# Substitutions in a minibinder against AF_0476

The binder covered a largely hydrophobic surface of AF_0476, an uncharacterized protein from Archaeoglobus fulgidus. On this surface, strand edges offered backbone hydrogen bonds, while neighboring helices and loops presented nonpolar side chains bordered by charged ones.

Target sequence: MKSCKATKIEAVLTMDSKGQILLPKELRERAGLKAGDRLVAIAGCDENEEVCCLILVKAELVDEEMRSIIAPMLKGVVG

Starting binder, 68 residues: SNKDLFFIVRVLEITEKKPGGIQPIHFIELFPAKMKESTRERAVKRAMRLWAKWAKKRKAKLRLLPIN

Modelled complex:
């Protein structure tokens, strides 16, 4: 987990004017995605409750316990 | 109004041992490239702490997949 510097770029994706993003084949294979898969897009929030990232995950794999992990990211709570 | 929007991508794998086999779950995290690097760095560290905490509770394996 600690082997990666925060500035390392894993991949760069471009969103077009229609809001479409092409996921490169390497990314799809690494993430186990296939044509027809449905994804849930979840907004991650920073400590100021502003949207700072998106999290994509297969829809059928999201359960109640998984949501408990995502909830703190969604709120961007500042202590 | 219609500038390209770039994302920096991370892929996380969480692997749980279940009856019937191991089932990995992949999360694709997209961070806007225009985000300040220091802000992104803090968000990434915070997210990794939350993921690691959850994985430990479930005795699941968490790893960041390299893009290659």
């Amino acid at each position: 987990m600690k082997s990666c510097k925060a500035t390392k770029i894993e991949a760069v994706l471009t969103m077009d004017s229609k809001g479409q993003i092409l996921l490169p084949k390497e990314l799809r294979e690494r993430a186990g995605l296939k044509a027809g898969d449905r994804l849930v897009a979840i907004a991650g929030c920073d400590e100021n409750e502003e949207v700072c990232c998106l999290i994509l995950v297969k829809a059928e794999l999201v359960d109640e316990e998984m949501r408990s992990i995502i909830a703190p990211m969604l709120k961007g709570v500042v202590g | 109004s219609n500038k390209d929007l770039f994302f920096i991508v991370r892929v996380l794998e969480i692997t749980e041992k279940k009856p019937g086999g191991i089932q990995p779950i992949h999360f694709i995290e997209l961070f806007p490239a225009k985000m300040k690097e220091s802000t992104r760095e803090r968000a990434v560290k915070r997210a990794m702490r939350l993921w690691a905490k959850w994985a430990k509770k479930r005795k699941a394996k968490l790893r960041l997949l390299p893009i290659n």

The binder's first strand paired with target Ala11 and Leu13, its second strand paired with target Leu54 and Leu56, and its helix lay against target Met66, Ile69, Ile70 and Met73. All structures and outcomes here were computed, and none was measured at the bench.

## 1. E29V

Predicted binding was greatly improved by E29V. Glu29, in the binder's second strand, had only grazed target Leu54 and Ile55, whereas valine settled against target Cys53 and Ile55. The gain probably came from replacing a carboxylate beside a nonpolar patch with a hydrophobic, strand-favoring side chain. The substitution was carried forward.

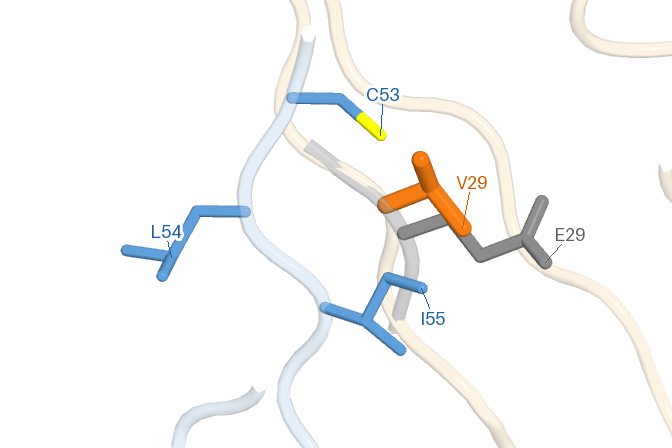
E29V beside target Cys53, Leu54 and Ile55, with the old side chain gray, the new one orange and target residues blue. Only one of the repeated predictions is pictured each time, with dashes for its possible hydrogen bonds; the text follows the consensus of the predictions, so the two can differ.

## 2. I28M+P32L+I67F

I28M+P32L+I67F was computed to be strongly unfavorable and was dropped. Binder Ile28 had contacted target Ala31 and Leu33 while pairing with the backbone of Leu56. Binder Pro32 had brushed target Cys52, and binder Ile67 had rested on target Lys8 and Glu10. The variant could not be placed reliably on the target, so no new contacts were available to explain the loss.

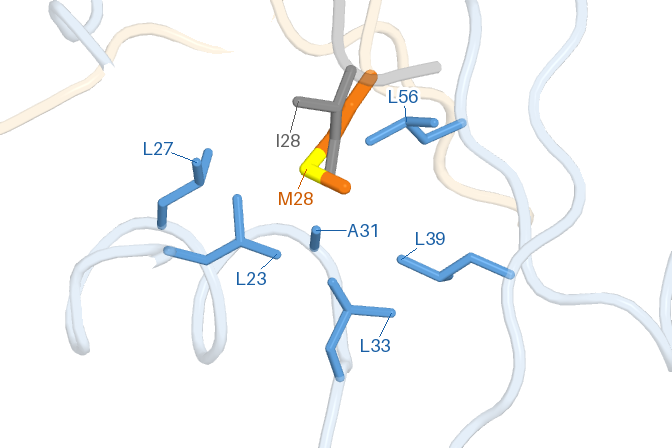
I28M among target Leu27, Ala31, Leu33 and Leu56.

## 3. F6E+A47L+I67L

Computed binding went up slightly with F6E+A47L+I67L, which became the best design so far. In the binder's first strand, Glu6 kept the phenylalanine's contact with target Val12 but not Thr14. In its helix, Leu47 just reached target Ile55, where alanine had made no lasting contact. Binder Leu67 traded target Lys8 and Glu10 for glancing contacts with Ala11 and Arg30. No single substitution could be credited.

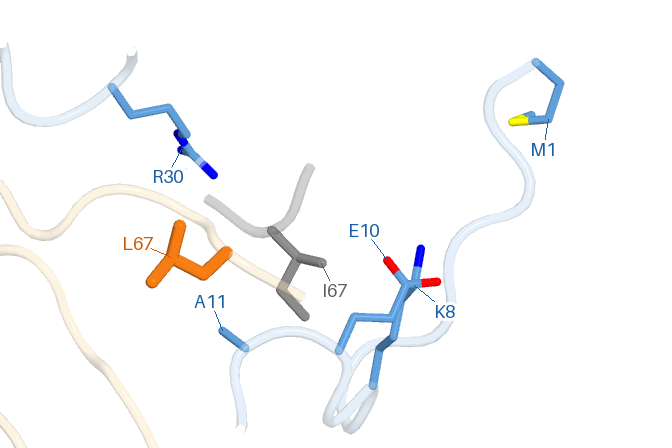
I67L near target Lys8, Glu10, Ala11 and Arg30.

## 4. L5N+V29I+L65I

L5N+V29I+L65I left predicted binding essentially unchanged and was not kept. Binder Asn5 added a hydrogen bond to the backbone of target Met15, binder Ile29 met the same residues as valine, and binder Ile65 leaned more fully on target Arg30. Elsewhere, binder Lys57 lost its salt bridge to target Glu65, so gains and losses may have cancelled.

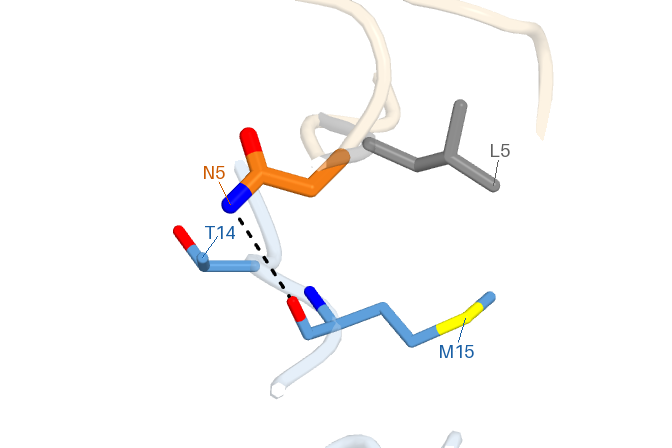
L5N beside target Thr14 and Met15.

## 5. L5N+M35V+W54Y

L5N+M35V+W54Y was predicted to be helpful and was carried forward. In the binder's helix, Tyr54 retained the tryptophan's contacts with target Glu65, Met66 and Ile69 and added a hydrogen bond to Asp63. In its loops, Asn5 kept the backbone bond to target Met15 but gave up leucine's packing, and Val35 met target Cys52 as methionine had. A ring tipped with a hydroxyl plausibly suited the border between nonpolar and acidic residues, although W54Y was never tested alone.

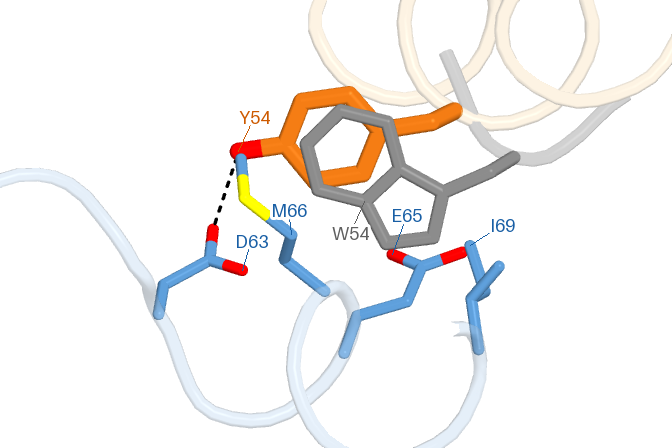
W54Y with target Asp63, Glu65, Met66 and Ile69.

## 6. F7L

F7L was computed to be favorable and joined the best design so far. Leu7, in the binder's first strand, preserved the backbone bond to target Leu13 but lost the ring's contacts with Met15 and Ile21. Binder Leu30 gained contact with target Leu56. The smaller side chain may have let the strands seat better, but the local contacts did not explain the gain.

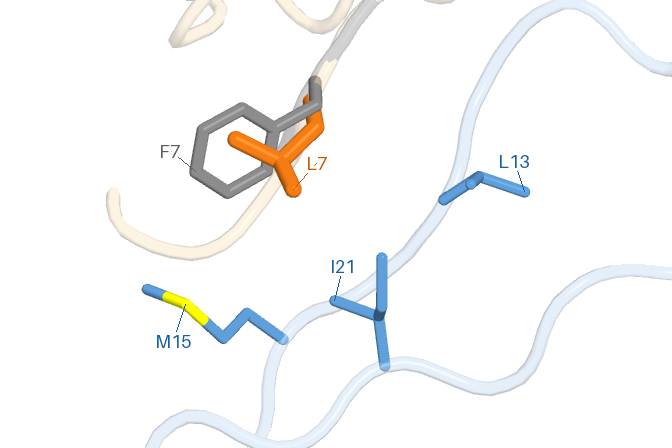
F7L near target Leu13, Met15 and Ile21.

## 7. N5V+Q23W+I25Y

Computed binding went down sharply with N5V+Q23W+I25Y, which was discarded. Binder Val5 exchanged a hydrogen bond to target Met15 for nonpolar contact, and binder Trp23 lost glutamine's light touch on target Leu61. In the binder's second strand, Ile25 had bridged target Leu61 and Met66, but tyrosine reached only Leu61. Binder Phe27 and Leu47 also left target Ile55, suggesting a disturbed hydrophobic center.

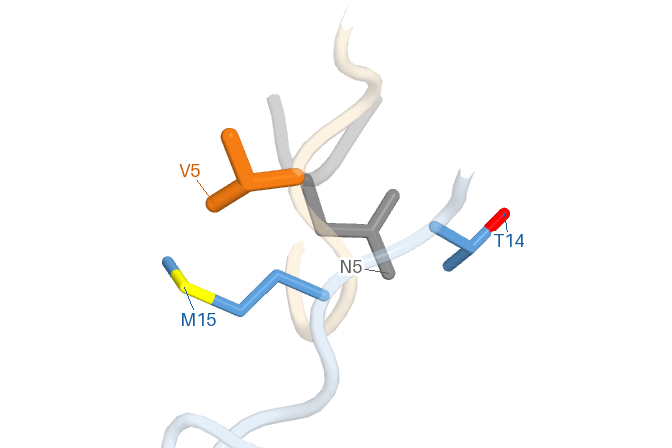
N5V beside target Thr14 and Met15.

## 8. E6Y+I25S+R42N

E6Y+I25S+R42N was predicted to be very harmful and was set aside. Binder Tyr6 still met target Val12, but binder Ser25 lost target Met66, and binder Asn42 lacked arginine's salt bridge to target Glu47. The backbone bond from binder Asn5 to target Met15 also disappeared. Serine was probably too small and polar for its site, though its share of the loss was unresolved.

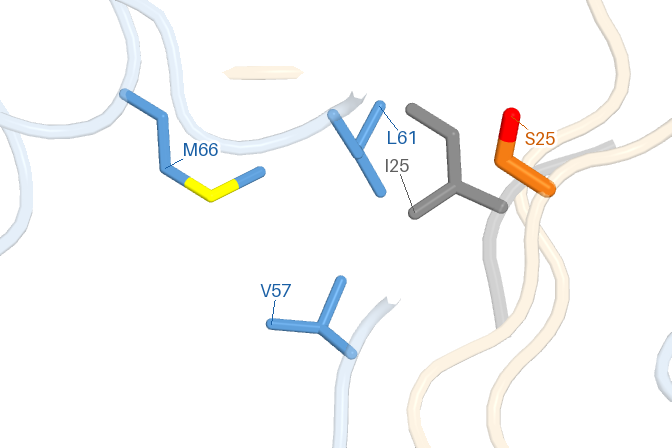
I25S with target Val57, Leu61 and Met66.

## 9. L7I+E13I+V29L

Predicted binding held about level with L7I+E13I+V29L, so the best design so far stood. Binder Ile7 added packing against target Leu13 and Met15. However, removing binder Glu13 broke a salt bridge to target Arg30, and binder Leu29 kept target Ile55 but not Cys53. Binder Trp51 also withdrew from the target helix. The added packing may have offset these losses.

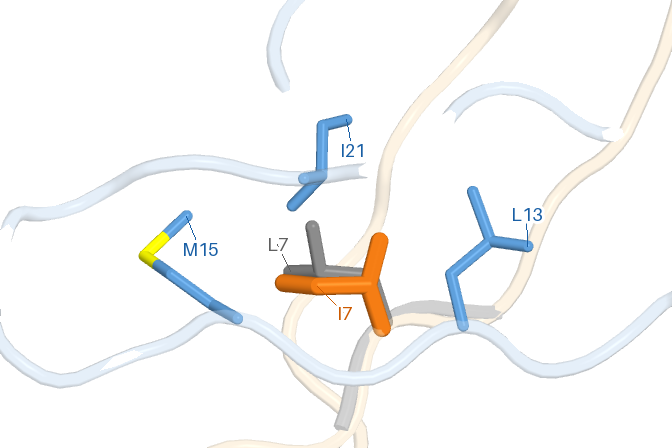
L7I near target Leu13, Met15 and Ile21.

## 10. L7I+P32I+L67V

L7I+P32I+L67V greatly reduced predicted binding and was dropped. Binder Ile7 again met target Leu13 and Met15, binder Ile32 lost proline's faint contact with target Cys52, and binder Val67 lay against target Glu10. Binder Ile25, Phe31 and Leu50 all lost some packing. Both variants replacing Pro32 fared badly, hinting that proline shaped the second strand, but neither isolated it.

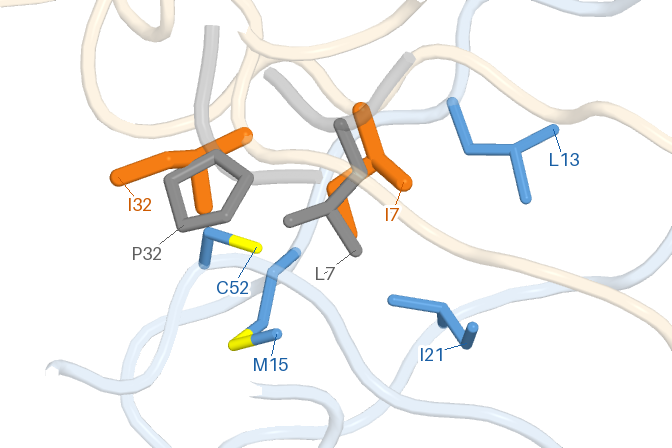
L7I and P32I with target Leu13, Met15, Ile21 and Cys52.

## 11. R42T

R42T was predicted to be harmless but offered no gain and was not adopted. Arg42, in the binder's helix, had formed a salt bridge with target Glu47, which threonine only skimmed. That ion pair apparently contributed little, as is common when water competes for the charges.

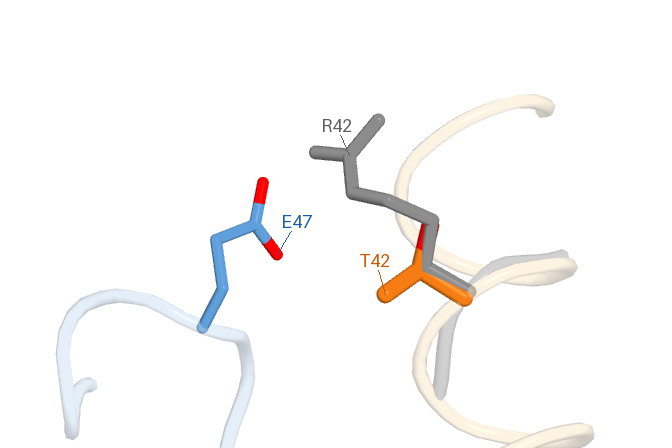
R42T beside target Glu47.

## 12. H26N+R46Y+N68F

H26N+R46Y+N68F was computed to be unfavorable and was not kept. Binder Asn26 stayed on target Ala31 but lost histidine's hydrogen bond to the Arg30 backbone. Binder Tyr46 exchanged arginine's bonds to the backbone of target Cys45 and Asp46 for contact with Gly76 and Val77. The binder's terminal residue, now Phe68, moved from target Lys8 to Ala11, Glu26, Leu27 and Arg30. The new aromatic packing seemingly did not repay the lost polar contacts.

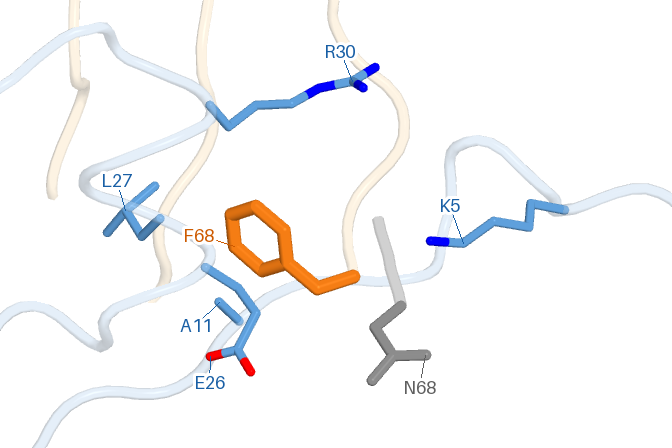
N68F near target Ala11, Glu26, Leu27 and Arg30, with the old binder overlaid on the new pose.

## 13. L65I

Computed binding hardly moved with L65I, and leucine was retained. Either side chain in this binder loop rested against target Arg30, suggesting that branching mattered little here, consistent with variant 4.

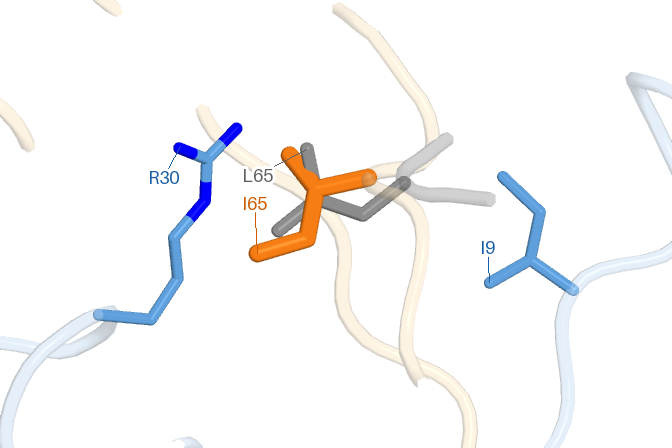
L65I with target Ile9 and Arg30.

## 14. L50I

L50I was computed to be roughly neutral and was not adopted. Leu50, in the binder's helix, had contacted target Ile69 and Met73, while isoleucine only grazed Ile69. New contacts from binder Leu7 to target Leu13 and Met15 may have compensated.

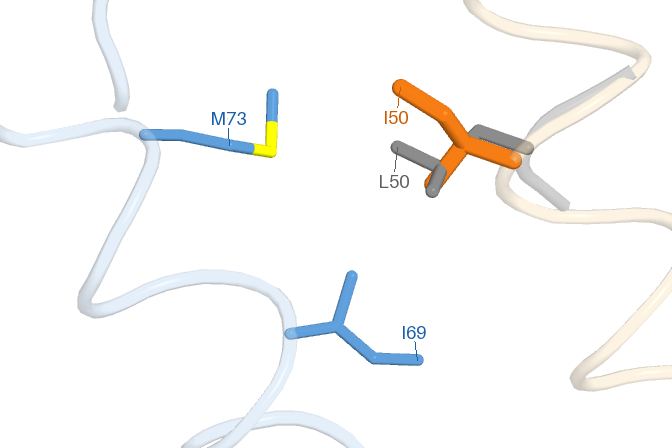
L50I beside target Ile69 and Met73.

## 15. Q23W+I25F+N68Y

Predicted binding was much reduced by Q23W+I25F+N68Y, which was discarded. Binder Trp23 found no stable partner, binder Phe25 kept target Leu61 and Met66, and binder Tyr68 left target Lys8 to pair with the Ile9 backbone. These local contacts did not explain the drop. Farther away, binder Tyr54 lost target Asp63 and binder Leu50 lost target Ile69, so the added bulk may have shifted the helix.

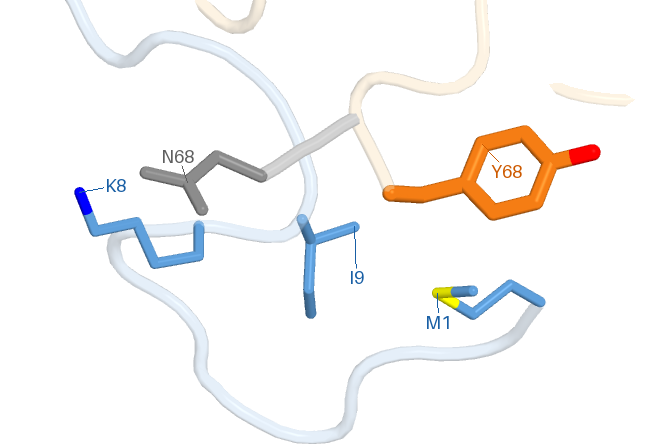
N68Y near target Met1, Lys8 and Ile9, with the old binder overlaid on the new pose.

## The best design and what the target favors

Variant 6 was best overall. It carried L5N+F6E+F7L+E29V+M35V+A47L+W54Y+I67L, and its predicted binding was far better than the starting binder's, with a confidently modelled interface.

Final sequence: SNKDNELIVRVLEITEKKPGGIQPIHFIVLFPAKVKESTRERAVKRLMRLWAKYAKKRKAKLRLLPLN

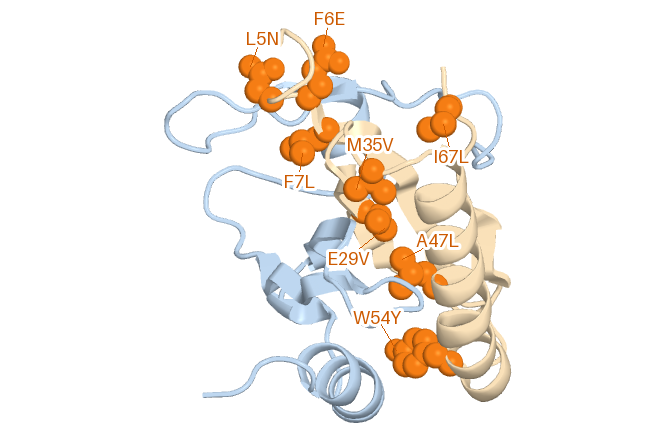
The final complex, with the target pale blue, the binder pale orange and side chains that differ from the start as orange spheres.

The predictions favored a binder that paired with the target's strand edges through positions 7, 9, 28 and 30 and covered its nonpolar surface with Ile25, Phe27, Val29, Phe31 and Trp51. The clearest preferences were a hydrophobic residue such as valine over glutamate at binder position 29, facing target Cys53 and Ile55, and leucine over phenylalanine at binder position 7. At the polar border, they supported hydrogen bonding from binder Tyr54 to target Asp63 and from binder His26 to target Arg30, though only through combined substitutions.

Binder positions 42, 50 and 65 tolerated the single substitutions tried. The predictions argued against replacing binder Pro32, or exchanging binder Ile25 for an aromatic or small polar residue: every such variant was computed to bind far worse, although each also carried other substitutions.